Side-chain swaps in a minibinder against a Rhizobium DNA polymerase

The target is a DNA-directed DNA polymerase from Rhizobium.

Target sequence: MAELRGIPCIEIQDVEPTRKGMAVTRSAGSPMTSLAFLQQAITAHATMAAEKLRRHGLVASHMTVFFHTNVFNNTPRDSSSRTAKLSPPSNSTMALVQTALRCAQKAWKGNRERNGFAYTKAGVMLDDLVPEELAPVDLFAHEQAKSA

Starting binder: QSRKEMSEDLRYMFRFLERNIKSPKARKLLRKRLRYLEKNPGEESMEIYSEAFDVMMDEFEEEEEEEE

All structures and binding effects described here are computed predictions, not measurements.

Problem: The starting binder is the first template, the design that receives the swaps. Its N20 hydrogen-bonds to the backbone of target G21, and its E47 rests against target R77. Do N20R and E47K make a stronger binder or a weaker one?

Solution: A much weaker one is predicted, with no reliable bound structure. Placing positive charges beside target K20 and R77 may cause repulsion.

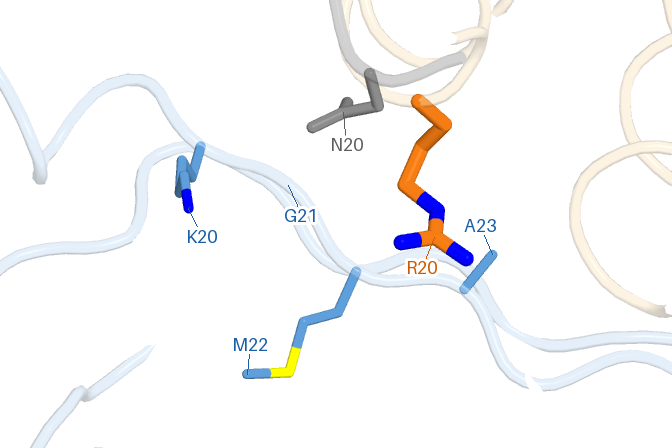
N20R near target K20 and G21, with the old side chain gray, the new one orange and target residues blue. Here and below, any dashes link polar atoms that lie close in one sampled model; the discussion ignores those that don't recur across predictions.

Problem: Binder D9 grazes target S81, M13 lies against target F66 and M125, and E61 and E64 form salt bridges with target R26 and K52. What do D9N, M13G, E61V and E64I do to the interaction?

Solution: Predicted binding holds about level, and the template stays. N9 hydrogen-bonds to target S81, V61 meets target A23 and T25, and I64 meets target M22. These gains may offset the lost bridges and methionine packing.

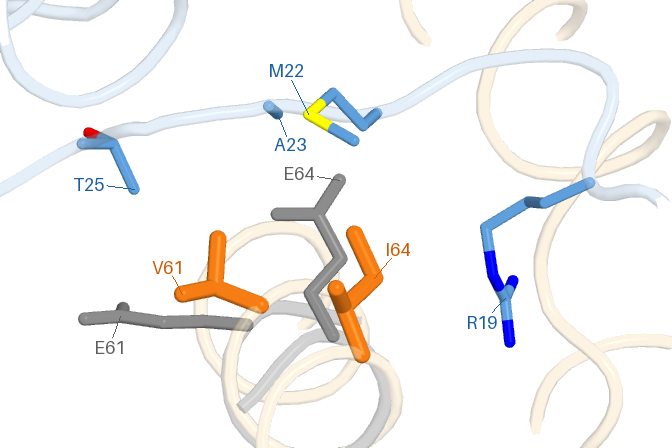
E64I and E61V near target M22, A23 and T25, with the old binder overlaid on the new pose.

Problem: Binder F16 covers target G21, M22, M125 and D127. D9 skims target S81, E64 pairs with target K52, and E65 has no lasting partner. Could D9R, F16M, E64N and E65K boost binding?

Solution: No, they likely reduce it sharply. No trustworthy pose emerges, though losing the broad ring of F16 is a plausible cause.

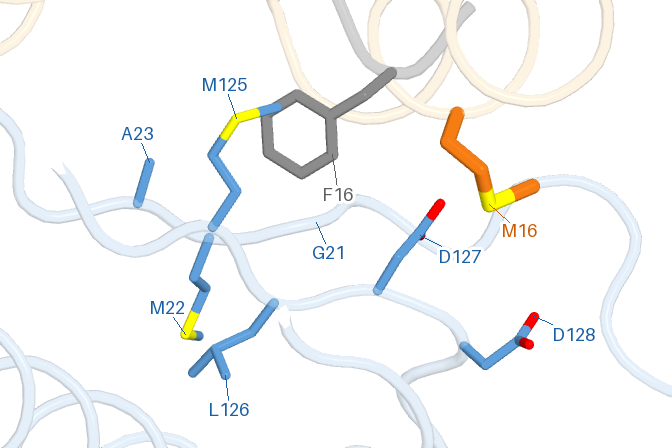
F16M overlaid on the earlier pose, near target M22, M125 and D127.

Problem: Binder Y12 touches target T64, N20 bonds to target G21, M57 lies across target T25, F66 and M125, and E65 is free. If only improvements are worth keeping, does Y12V with N20K, M57G and E65P qualify?

Solution: It doesn't; predicted binding falls steeply and the pose is uncertain. Glycine removes a nonpolar contact, and both glycine and proline could destabilize the third helix.

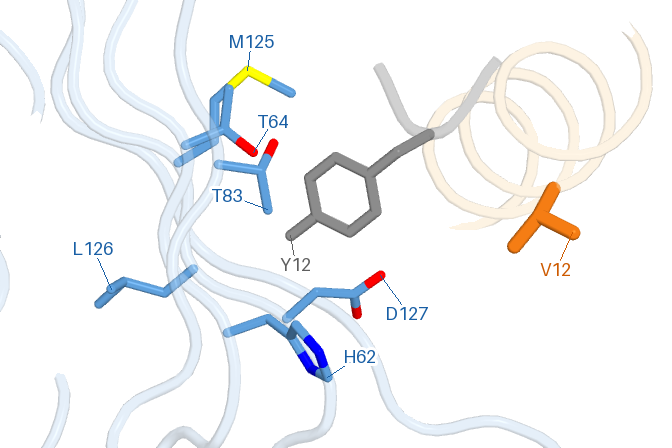
Y12V overlaid on the earlier pose, near target T64 and D127.

Problem: Binder M13 sits against target T64, F66 and M125, while S50 just reaches target H68 and V71. Do M13W and S50H damage the interface?

Solution: Yes, binding likely suffers. The two rings may be hard to accommodate, but there is no dependable structure to confirm crowding.

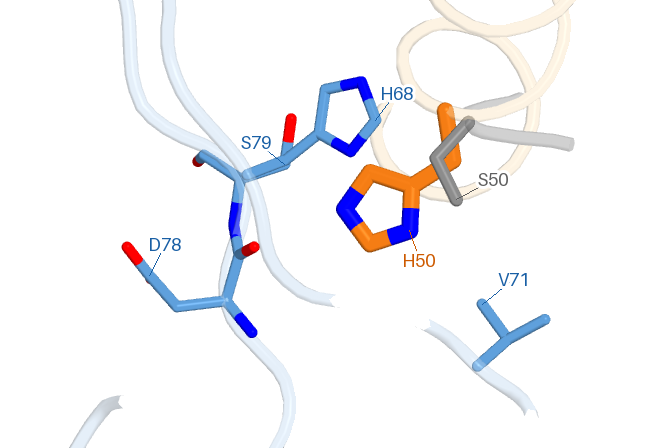
S50H overlaid on the earlier pose, near target H68 and V71.

Problem: Binder F16 contacts target M22 and M125, and E61 hydrogen-bonds to target T25. Would F16H with E61Q be a stronger or a weaker candidate?

Solution: Far weaker, the prediction suggests, and its placement is unresolved. Histidine is smaller and more polar than phenylalanine, so it probably suits the two methionines poorly.

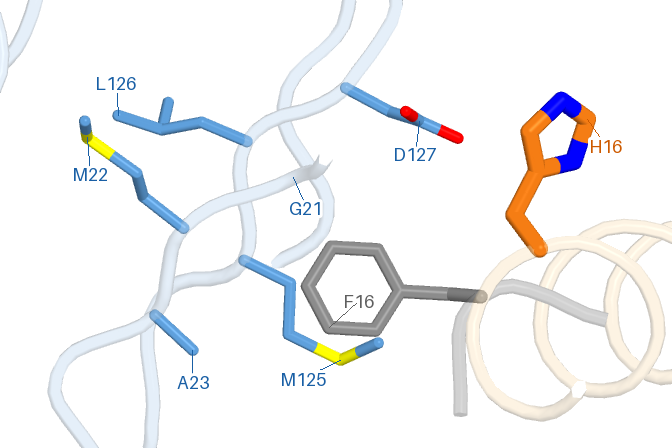
F16H overlaid on the earlier pose, near target M22 and M125.

Problem: Binder F53 leans on target F66, while E65 holds no steady contact. Is the variant with F53E and E65P better described as stronger or weaker than the template?

Solution: Much weaker in prediction, without a convincing pose. A charge replacing an aromatic contact could be costly, as could a proline near the helix end.

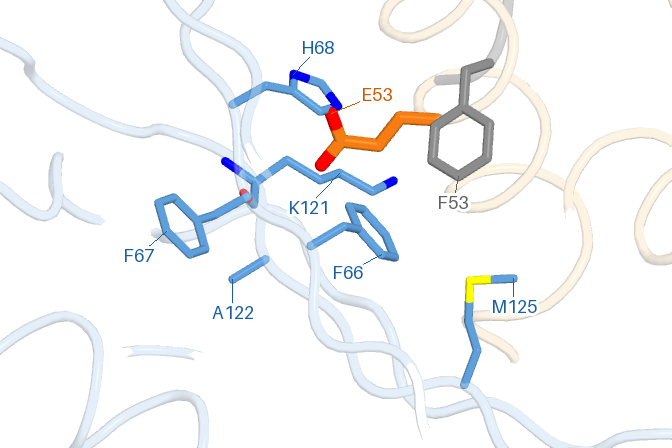
F53E overlaid on the earlier pose, near target F66 and H68.

Problem: Binder S2 has no regular partner, N20 touches target K20 and G21, and S50 brushes target H68. How do S2H, N20R and S50M affect the interaction?

Solution: They are predicted to loosen it, leaving the pose unclear. N20R, shared with the first trial, is a suspect, and one harmful swap can mask useful companions.

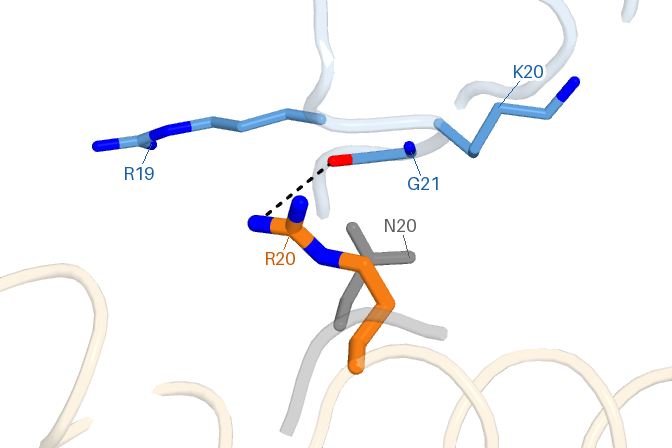
N20R beside target R19, K20 and G21.

Problem: Binder D9 and S50 lightly touch target S81 and H68 respectively, Y36 sits off the interface in the second helix, and E64 bridges to target K52. Could D9S, Y36N, S50M and E64Q raise affinity?

Solution: Yes, predicted affinity rises, and this becomes the template. S9 hydrogen-bonds to target S81, and M50 reaches target H68, T69 and V71. Q64 keeps a hydrogen bond to the backbone of target A23 and trades the salt bridge for contact with target M22. Filling out marginal contacts probably helps, though no swap is isolated.

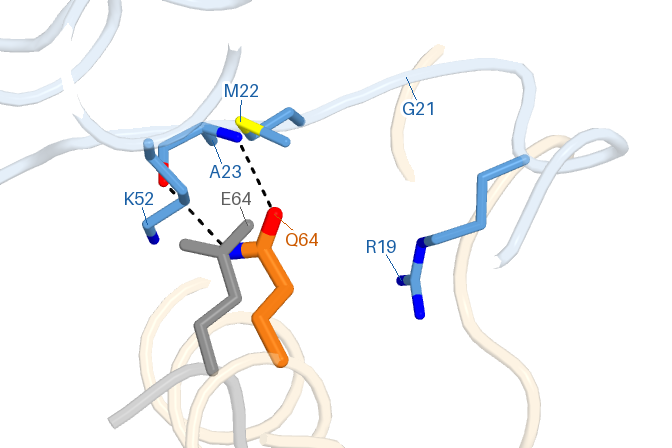
E64Q beside target M22, A23 and K52.

Problem: In the new template, Y12 packs against and hydrogen-bonds to target T64, while M56 makes no steady target contact. Do Y12T and M56L earn a place on a budget reserved for better binders?

Solution: They do; predicted binding climbs greatly, and both join the template. T12 only grazes the target and L56 stays off it, while M50 gains contact with target S79. These contacts do not explain so large a gain.

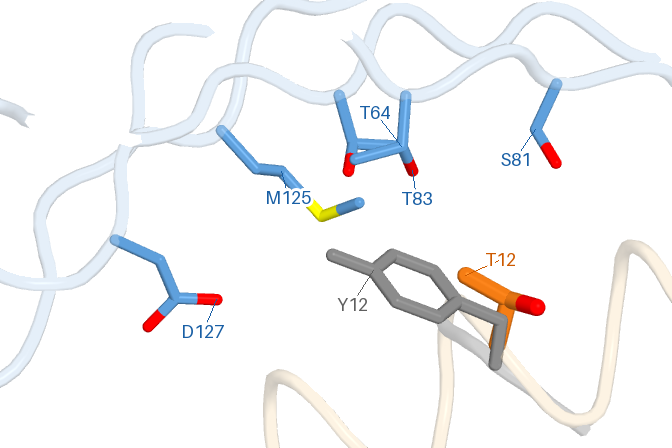
Y12T beside target T64, S81 and T83.

Problem: Binder E5 skims target K109, while N20 and E61 hydrogen-bond to target G21 and T25. Do E5V, N20T and E61M harm the interface?

Solution: Yes, modelled binding declines. V5 has no steady partner, T20 touches target G21, and M61 lies against target A23 and V24. The new packing may not repay the combined loss of hydrogen bonds.

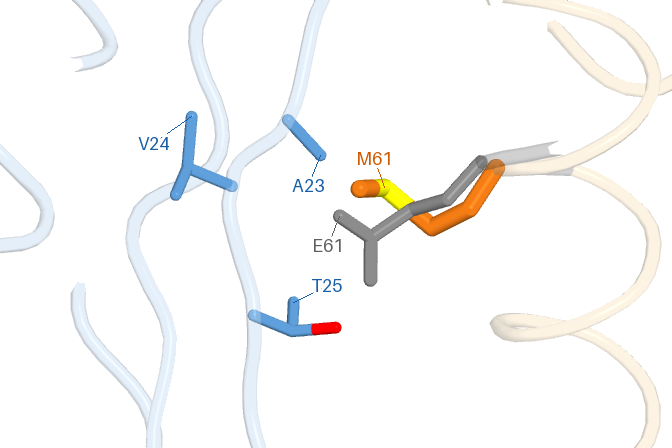
E61M beside target A23, V24 and T25.

Problem: Binder T12 brushes target T64, E61 bonds to target T25, and the terminal E68 pairs with target R55. Would T12N, E61S and E68Q give a stronger or a weaker candidate?

Solution: A far weaker one is expected. N12 loses touch, and S61 and Q68 scarcely reach the target. The binder's tail seems to surrender its bonds without gaining packing in return.

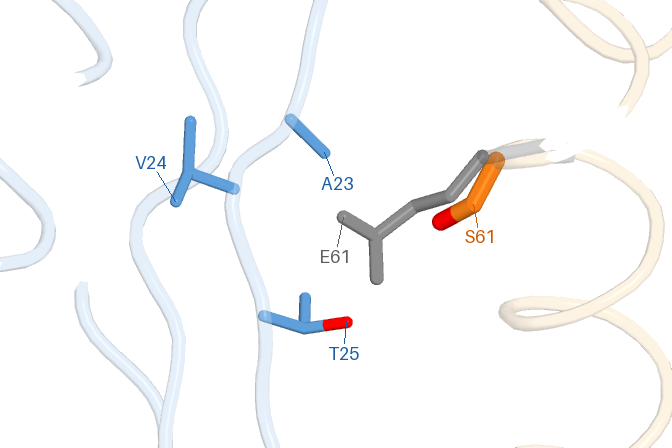
E61S beside target A23, V24 and T25.

Problem: Binder L10 touches target S79, E47 bridges to target R77, M50 spans target H68, D78 and S79, and D54 hydrogen-bonds to target H68 and N70. Do L10N, E47I, M50R and D54H strengthen or weaken binding?

Solution: They weaken predicted binding greatly, although N10, R50 and H54 all form hydrogen bonds. The salt bridge is gone, and removing two acids while adding an arginine probably fits badly near target R77 and K121.

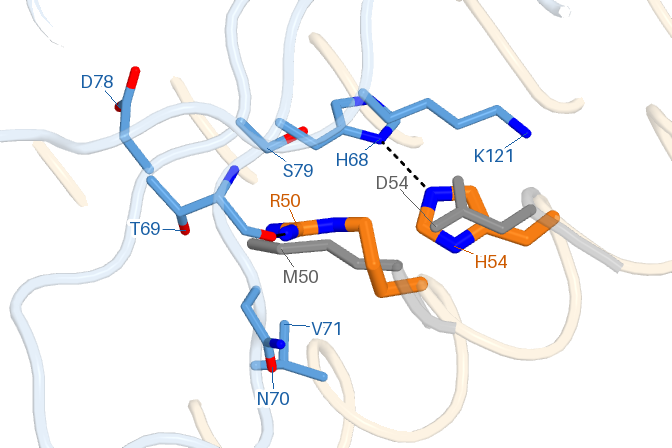
M50R and D54H near target H68, T69, V71 and K121.

Problem: Binder F16 and F60 both press on target M22 and A23, while E51 grazes target F72. What happens to the interaction with F16L, E51L and F60I?

Solution: It is predicted to loosen drastically, with no credible pose. All three replacements are nonpolar, which suggests that the size and flat shape of the lost rings matter too.

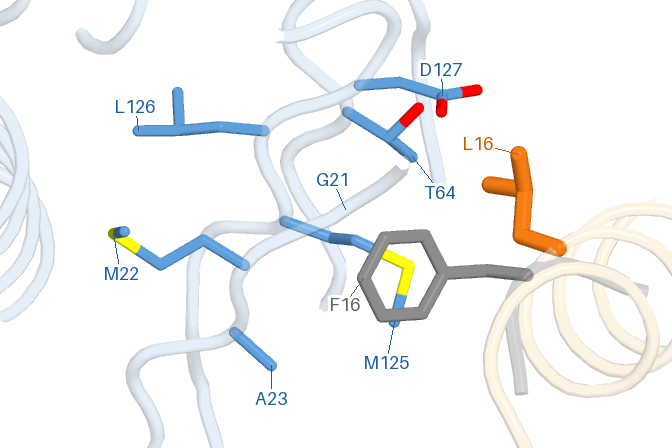
F16L near target M22, A23 and M125.

Problem: Binder R19 pairs with target D127, while D54, E61 and Q64 hydrogen-bond to target H68, T25 and A23 respectively. Could R19K, D54G, E61K and Q64R improve binding?

Solution: No, computed binding drops a long way. K19 keeps the bridge and K61 still bonds to target T25, but G54 nearly loses contact and R64 moves to target K20 and G21. Losing D54 and adding positive charge near a basic surface may both hurt.

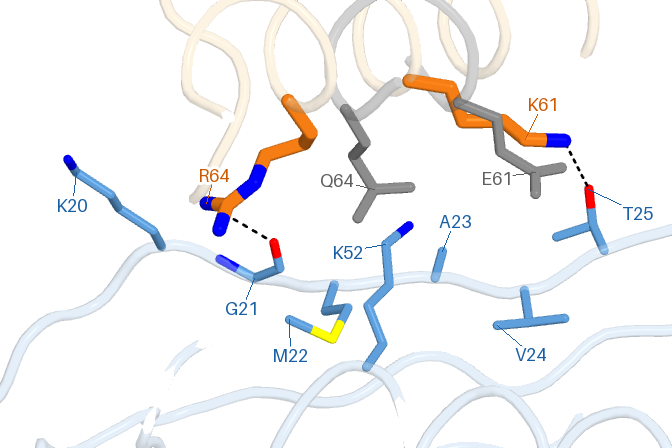
Q64R and E61K near target K20, G21, T25 and K52.

Problem: Binder F16 and M57 share the nonpolar patch around target A23 and M125. Does F16Y with M57E make the cut as an improvement?

Solution: It doesn't; predicted binding is far lower. The binder shifts, with Y16 bonding to the backbone of target M22 and L126, and E57 pairing with target K52. Satisfying these polar groups may pull it away from a better fit.

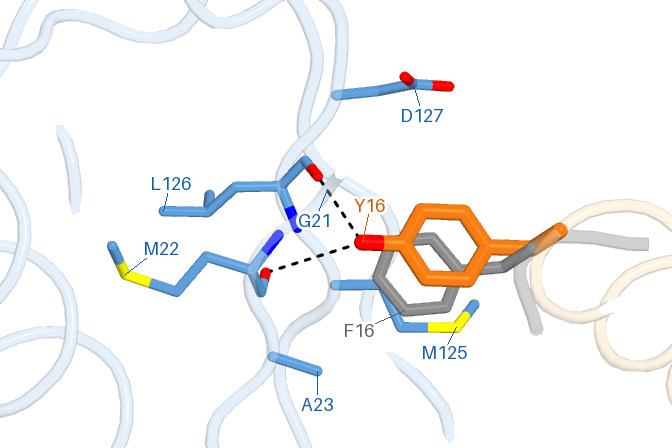
F16Y near target M22, M125 and L126.

Problem: Binder F53 contacts target F66 and H68, F60 and Q64 meet target M22 and A23, and E65 just reaches target K52. Do F53L, F60Y, Q64R and E65R hurt the interface?

Solution: Yes, binding likely suffers badly. The pose moves, L53 touches target F66 and K121, Y60 bonds to the backbone of target G21, and neither arginine finds a steady partner. Repulsion near target K52 and altered ring packing are possible causes.

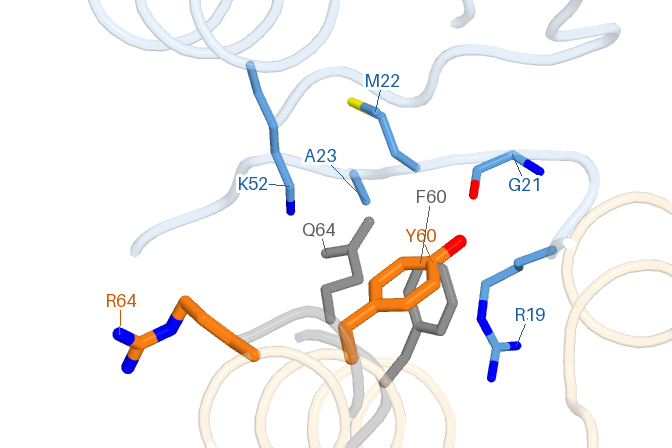
F60Y and Q64R near target G21, M22, A23 and K52.

Problem: Binder S2 has no stable contact, E47 bridges to target R77, and E61 hydrogen-bonds to target T25. Would S2H, E47D and E61I yield a stronger or a weaker candidate?

Solution: Stronger, by prediction, and the swaps are kept. H2 hydrogen-bonds to target D78 and the R77 backbone, and rests against target K109 and F117. D47 retains the bridge and touches target V71, while I61 lies on target A23 and T25. The new foothold and the compact packing may both contribute.

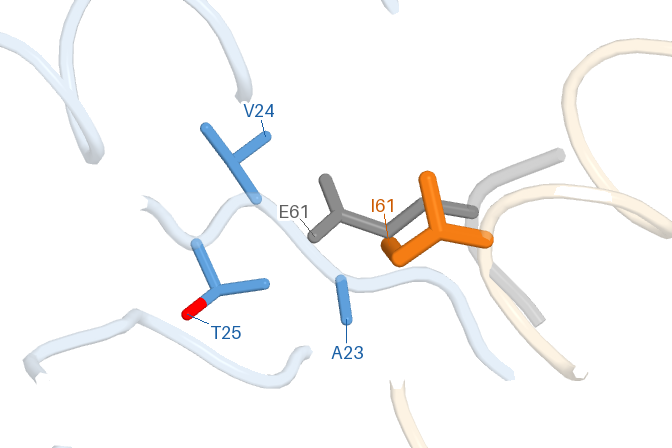
E61I beside target A23, V24 and T25.

The best design overall comes from this last trial and carries S2H, D9S, Y12T, Y36N, E47D, S50M, M56L, E61I and E64Q. It is predicted to bind far better than the start, with a confidently modelled interface.

Final binder: QHRKEMSESLRTMFRFLERNIKSPKARKLLRKRLRNLEKNPGEESMDIYMEAFDVLMDEFIEEQEEEE

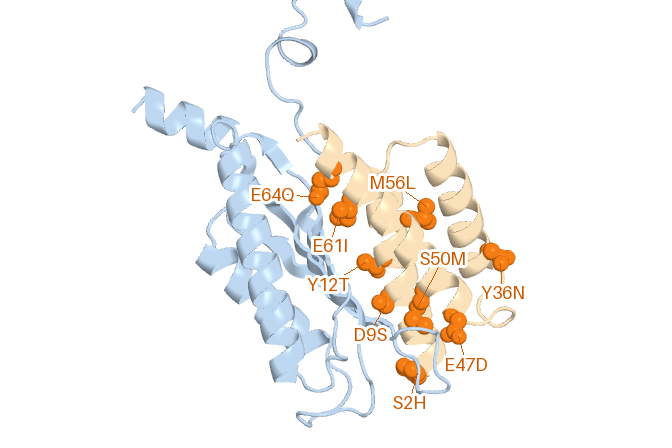
The final complex, with the target pale blue, the binder pale orange and side chains that differ from the start as orange spheres.

For this target, the predictions favor a nonpolar center: binder F16, F53, M57 and F60 covering target M22, A23, F66 and M125. Every variant that changes one of them fares much worse, though always alongside other swaps. Methionine at binder position 50 and isoleucine at 61 extend the packing. Threonine at 12 with leucine at 56 is strongly favored as a pair, for unclear reasons.

Around that center, the predictions favor well-placed polar groups. Binder H2 and S9 bond to target D78 and S81, and binder N20 and Q64 to the backbone of target G21 and A23. Acids at 47 and 54 complement target R77 and K121, while binder R19 pairs with target D127.

The changes to avoid, judging from these combined swaps, are added positive charge at binder positions 20, 47, 50, 61, 64 and 65, glycine or proline in the third helix, and smaller or more polar side chains in the nonpolar center.